Mutating a nanobody against a transglycosylase SLT domain protein

The target is a transglycosylase SLT domain-containing protein from Gemmatimonadota: MFCVICGQVPQQAAAQTPAPERSTGPLAKATAARENARRAERYDPMFKKYAKRYFGIGFDWRQFKAQAMAESNLDSTATSWVGARGLMQLMPSTFAAIQTVRPEFDRIDNPEWNIAAGIMHNRHLWKLWLPTVPDSERLRFMFGSYNAGEGNIARAHAAAIAKQLEPARWTSIEAIAPEVPRWRYRETLGYVRKIEANYTRIKAP

The starting binder is a nanobody (VHH): QVQLQESGGGLVQAGGSLRLSCAASGSGFPPFRMGWYRQAPGKQREFVAISFLGSTYYAGSVKGRFTISRDNAKNTVYLQMNSLEPEDTAVYYCNVLTYDGEYWGQGTQVTVSA

In silico complex, binder last:
């Protein structure tokens, strides 16, 4: 994702991280589980802080953690083949645009600023869809726009209208997606589903 | 940072027309989404029309009667309001979304007499 204000950006791929090494025995499994839990919680205070700052006290910060799991598996060093960086897989051009209004965000590789900038970018996408997409659907439009660029989702929304589908439903976007040219829609649709699956896991008792 | 200058409101008889305009200045970013909301006395502010990414969107109550257009070189959005009804009486607000935030105008009164 380049500059969302300057037009269309290339669709980004989520980075991958290596799976932990396999181990055997009950003690080794318990030790690995504790290490995974600590890794999974390392950035929770940052997600909480910036979700509250940009979305308010009532917004569930775990949505952005679920997104970061889909983007980087919470690996602050992740880089995609198209140059997306860090926990939220920001394009350097997107981060640079954010820096013009938040100059204290000095390095894209700083985990706190990567998270803060990613959530700030999501606030822009959330507000973009606010007049036309209800709360119950807007997260999917926001996440889809984050992955695909808002231009692809806007074209899908317009195509759904033209086909007399309900354009404010994500299922309509899914149905029309093959008709939007030059959009790798399977990646985007999979990305949104992955975030939802991650969120369900984070919330499970 | 963004300054919004609204104009074009006033008093008009039912069936008449008005054209509102709103110019945005002061940001280094071009506006992403420009649009209009309105608030009638005793009611919540409601969506009227928006323009972004070459597309336009309208509330059902104004579709076919109102037309939004935009001049990107001037960062200006227009609302052509035709076939006005007394129910269109409201304060009309310009709304602009840029990358650094959402901005609202001061509002311009539109009054449609029976």

The site is mostly helical. The binder's CDR1 and CDR3 face a patch including target A97, I98, V101, H121, H124, K127 and L128. CDR2 reaches target L128, W129, E150 and H157, as well as the loop residues P131 and T132. Positions are counted sequentially along each chain, without an antibody numbering scheme.

All structures and binding effects described here are computed, and none is measured in a laboratory. Each round mutates the reference, meaning the design that currently leads, and is compared with it.

Round 1. The mutation F32→L changes a CDR1 phenylalanine that rests against target I5 and H124. The predicted affinity of this variant trails that of the reference, so F32 stays. The model cannot place the mutant on the target with confidence, which leaves its contacts unknown. Leucine is hydrophobic too, but it may be a poor substitute for a flat ring beside a histidine.

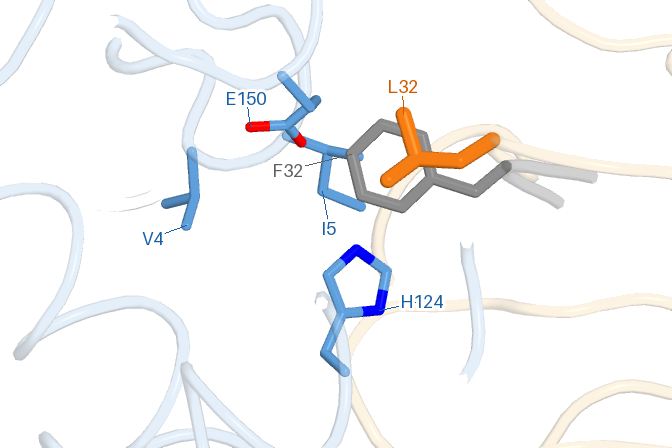
F32→L near target V4, I5, H124 and E150, with the old side chain in gray, the new one in orange and target residues in blue. The close-ups each come from a single predicted structure, whose polar contacts are dashed; the text goes by what most predictions agree on, which may be fewer bonds.

Round 2. In CDR2, Y57→F removes the hydroxyl from a ring that contacts target T132 and H157. The mutant is predicted to engage the target more tightly and becomes the reference. F57 keeps those neighbors and also reaches target W129. The hydroxyl had no hydrogen bond to the target, so removing it plausibly lets the ring settle closer without the cost of burying an unpaired polar group.

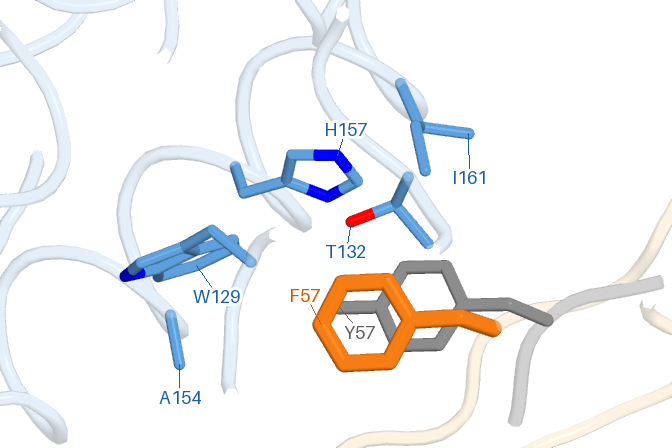
Y57→F with target W129, T132, A154, H157 and I161.

Round 3. F52→Y, L53→F and D100→S are made together. Binder F52 lies against target L128, W129 and A154, L53 against E150, and D100 against V101. Modelled in complex, the variant appears to be a weaker binder, and all three mutations are dropped. Y52 and S100 keep the old partners, F53 adds target C3 and G151, and binder Y99 gains target A97. However, binder F57 loses W129 and T132. Extra bulk may shift CDR2, though no single mutation can be blamed.

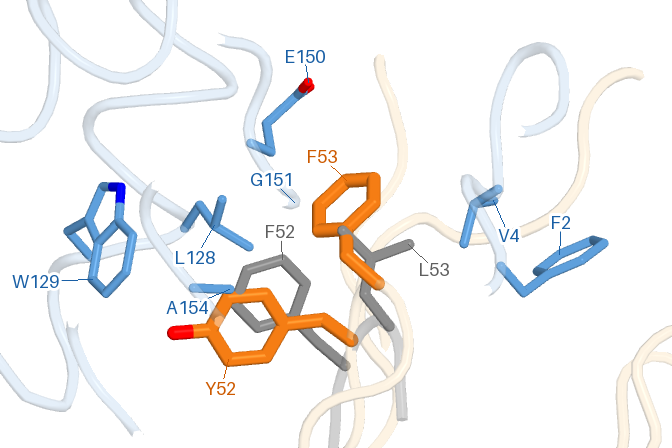
F52→Y and L53→F near target L128, W129, E150, G151 and A154.

Round 4. The binder is modified by I50→L, at a CDR2 position that only grazes target P131 and T132. Its predicted affinity holds about steady, and the reference keeps I50. L50 sits more firmly against P131, to no evident benefit. This edge of the site seems to accept either shape of aliphatic side chain.

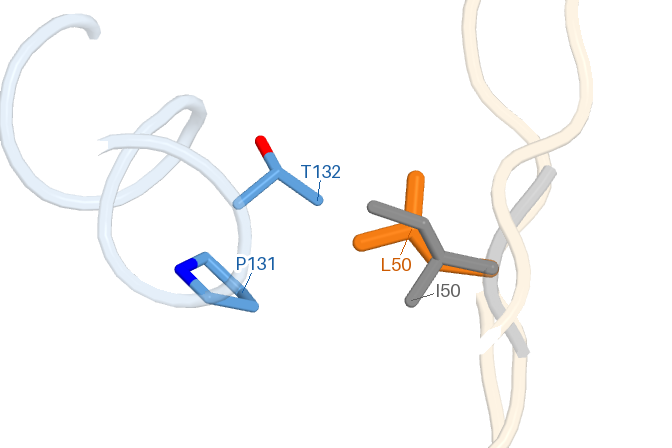
I50→L beside target P131 and T132.

Round 5. L97→I makes the reverse exchange in CDR3, where the leucine nestles among target H124, K127 and L128. The complex is predicted to be far less tight than the reference, so L97 remains. No reliable binding arrangement emerges for the mutant. Isoleucine branches closer to the backbone, and that shape probably matters more in this close-fitting spot than at position 50.

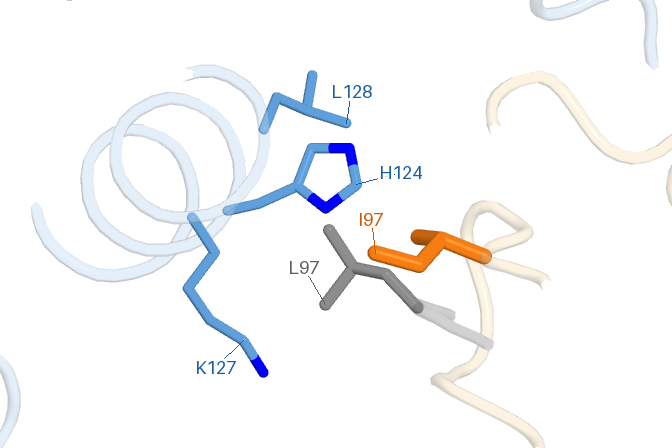
L97→I with target H124, K127 and L128.

Round 6. Y99→T replaces a CDR3 tyrosine that contacts target V4, I98, H121 and H124 and hydrogen-bonds to H121. In the modelled complex, the variant binds far less favorably, and it is set aside. Its position on the target is uncertain. Threonine also carries a hydroxyl, but it is probably too short to reach H121 or cover the surface that the ring does.

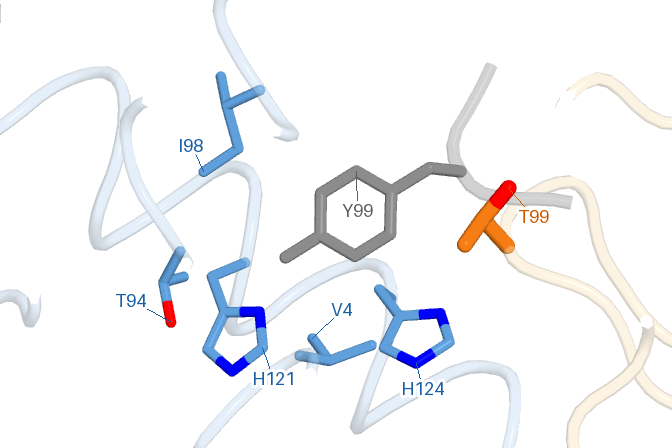
Y99→T among target V4, T94, I98, H121 and H124.

Round 7. F32→Y adds a hydroxyl to the CDR1 ring, which in the current reference touches target V4 and H124. The predicted affinity far exceeds that of the reference, and Y32 is carried forward. The tyrosine contacts target H124, L128 and E150 and forms a hydrogen bond to E150. The likely explanation is that it preserves the ring that leucine lacked while giving the glutamate a donor. Unlike the hydroxyl removed from position 57, this one has a partner on the target.

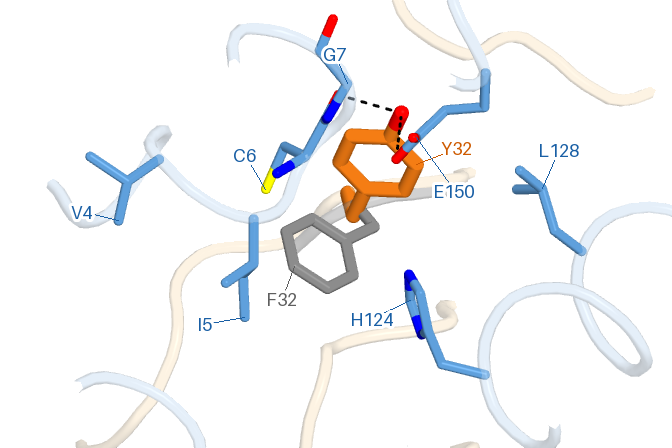
F32→Y with nearby target residues including V4, H124, L128 and E150.

Round 8. P30→K exchanges a CDR1 proline that leans on target F2. The binder bearing it is expected to engage the target less tightly, so the proline stays. K30 finds no lasting partner on the target. Losing a nonpolar contact could account for this, as could loosening a loop that proline restrains.

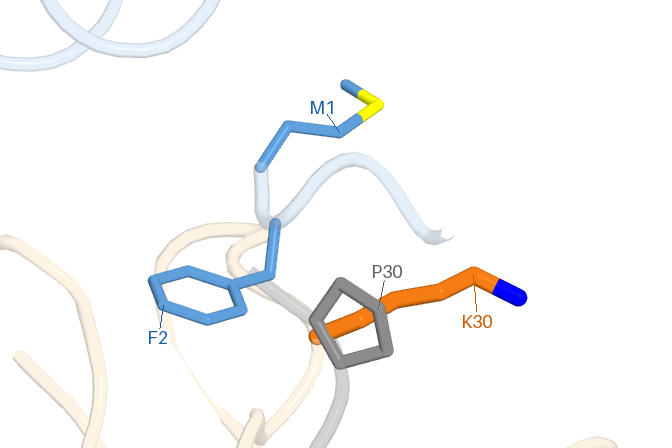
P30→K next to target M1 and F2.

Round 9. F52→L alters the CDR2 ring that lies across target L128, W129 and A154. The modelled variant appears to be a much weaker binder and is not kept. L52 still meets L128 and W129 but no longer reaches A154. A smaller, nonaromatic side chain probably fills this hydrophobic patch less completely.

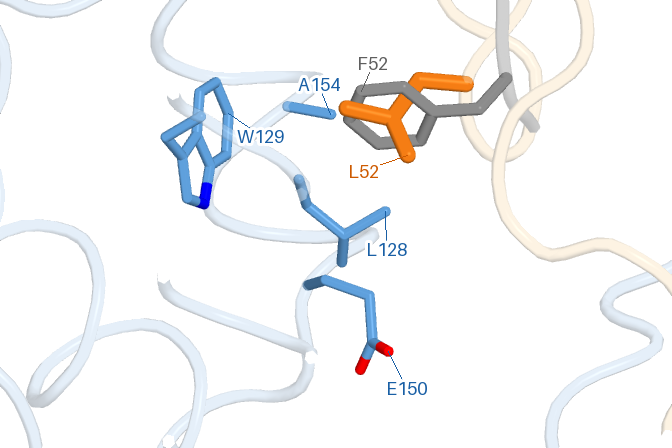
F52→L with target L128, W129, E150 and A154.

Round 10. R33→G removes a CDR1 side chain. The arginine hydrogen-bonds to the backbone of target K127 and L128 and contacts L128 and P131. Predicted affinity falls sharply, and R33 is retained. The model finds no dependable placement for the mutant. Glycine cannot reach across to the target backbone, and its flexibility may also unsettle the neighboring binder Y32.

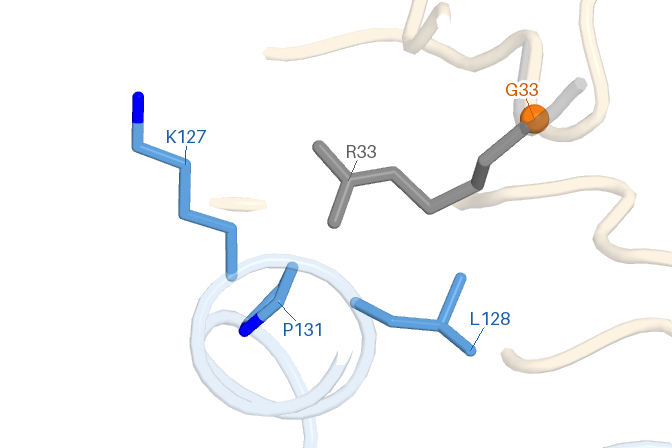
R33→G, with the variant laid onto the earlier design's pose, near target K127, L128 and P131.

Round 11. T98→K changes a CDR3 residue that only brushes target H124. The complex is predicted to be less tight, so the reference is unchanged. K98 is just as marginal to the interface, but contacts change elsewhere. Binder R33 loses its hydrogen bond to the target L128 backbone, and both R33 and framework Y37 lose target P131. The effect may therefore be indirect, although the contacts do not establish its cause.

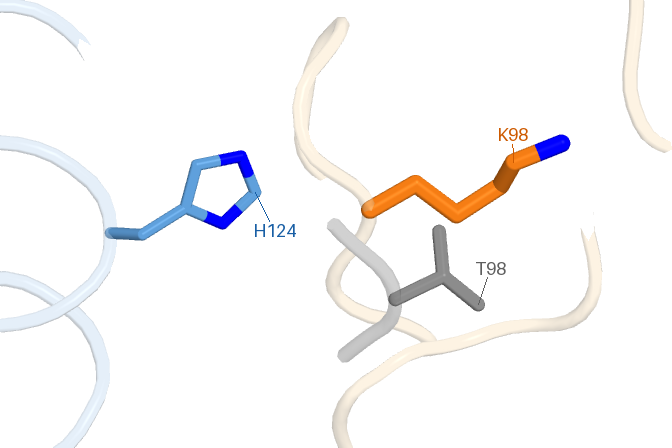
T98→K near target H124.

Round 12. Y32→F, I50→Y and F52→W are combined. Binder Y32 contacts target H124, L128 and E150, with a hydrogen bond to the last. I50 touches target P131, and F52 covers L128, W129 and A154. In the model, this variant binds less favorably than the reference, and none of its mutations is kept. Y50 hydrogen-bonds to target T132 and the L128 backbone, W52 adds E150, and binder R33 gains a bond to the target L130 backbone. Against that, F32 cannot hydrogen-bond to E150, and binder R33 and Y37 lose P131. Round 7 makes the missing hydroxyl a likely contributor, but the three effects cannot be separated here.

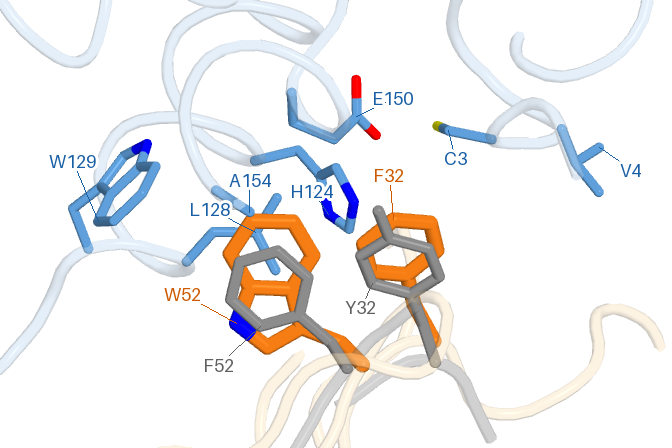
F52→W and Y32→F with target H124, L128, W129, E150 and A154.

Round 13. T98→N puts a small, neutral amide at the CDR3 position that skims target H124. Its predicted affinity exceeds that of the reference, and N98 is adopted. The asparagine still hardly meets the target, while binder R33 and I50 lose contact with target P131. The contacts do not explain the gain. Asparagine may suit the loop's conformation better than either threonine or lysine.

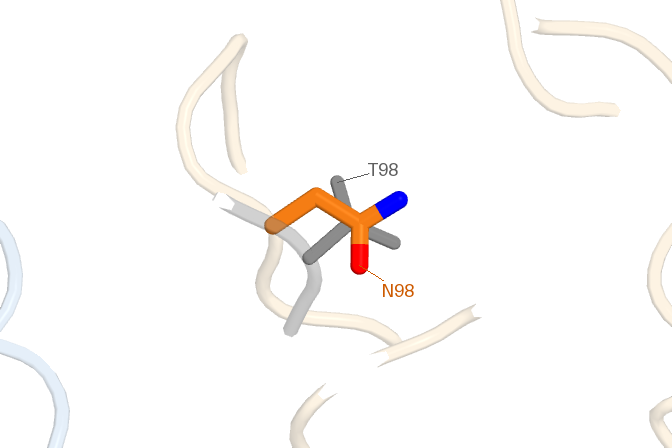
T98→N, with no target residue close enough to be drawn.

Round 14. F29→L, L53→A and D100→A shrink a side chain in each CDR. Binder F29 touches target T100 and V101, L53 touches E150, and D100 touches V101. The mutant is predicted to engage the target more tightly and becomes the reference with all three changes. L29 and A100 both contact V101, while A53 only grazes target E150 and G151. Binder I50 regains P131 and Y99 gains A97, although R33 loses its bond to the L128 backbone and F52 loses A154. Removing a charge beside the nonpolar V101 may help, as may reduced crowding, but the credit belongs to the set.

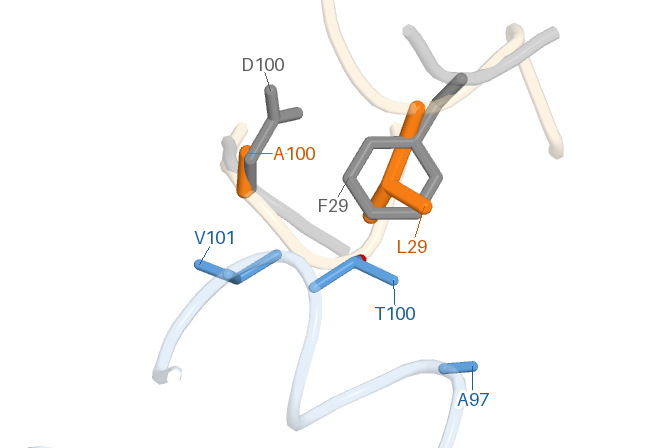
F29→L and D100→A beside target A97, T100 and V101.

Round 15. R33→F substitutes a ring for the arginine, which now hydrogen-bonds to the target K127 backbone and rests against L128. The modelled variant appears to be a weaker binder, so R33 stays. F33 keeps the L128 contact but cannot make the hydrogen bond. Elsewhere, binder A53 gains target E150 and L29 loses V101. Together with the glycine result, this suggests that bulk replaces only part of what arginine provides.

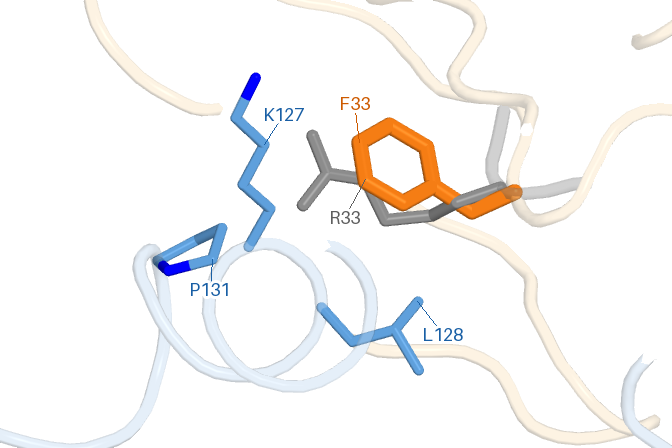
R33→F with target K127, L128 and P131.

The best design overall comes from round 14 and carries F29→L, F32→Y, L53→A, Y57→F, T98→N and D100→A. It is predicted to bind far better than the starting nanobody, and its interface is modelled with confidence.

The final sequence is: QVQLQESGGGLVQAGGSLRLSCAASGSGLPPYRMGWYRQAPGKQREFVAISFAGSTFYAGSVKGRFTISRDNAKNTVYLQMNSLEPEDTAVYYCNVLNYAGEYWGQGTQVTVSA

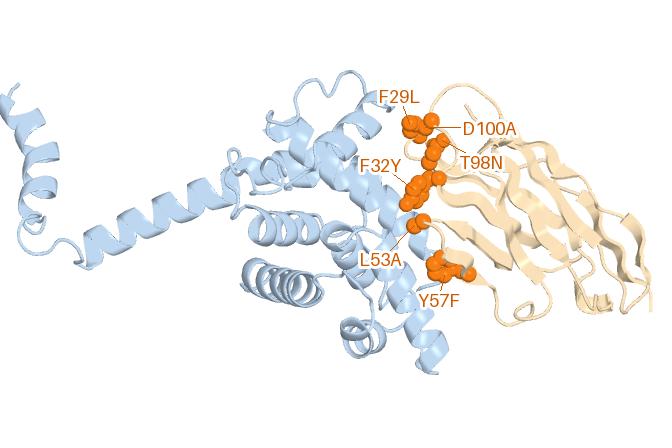
The whole final complex, with the target in pale blue, the binder in pale orange and the side chains that differ from the start as orange spheres.

For this target, the predictions favor a core of closely fitted side chains around its H124 and L128. Binder position 32 does best with tyrosine, whose ring meets both residues and whose hydroxyl pairs with target E150. Position 33 favors arginine, which bonds to the target K127 backbone. Position 97 favors leucine, and position 99 a tyrosine that reaches target H121. In CDR2, phenylalanines at 52 and 57 suit the surface around target W129.

At the margins, the predictions favor proline at binder position 30 and asparagine at 98, and accept isoleucine or leucine at 50. Leucine at 29 with alanines at 53 and 100 is favored as a combination. The changes to avoid are shrinking the rings at 32, 52 or 99, moving the branch at 97, replacing R33 with glycine or phenylalanine, and placing lysine at 30 or 98. Added hydrogen bonds or bulk do not guarantee a predicted gain, and a hydroxyl seems most useful where the target offers it a partner.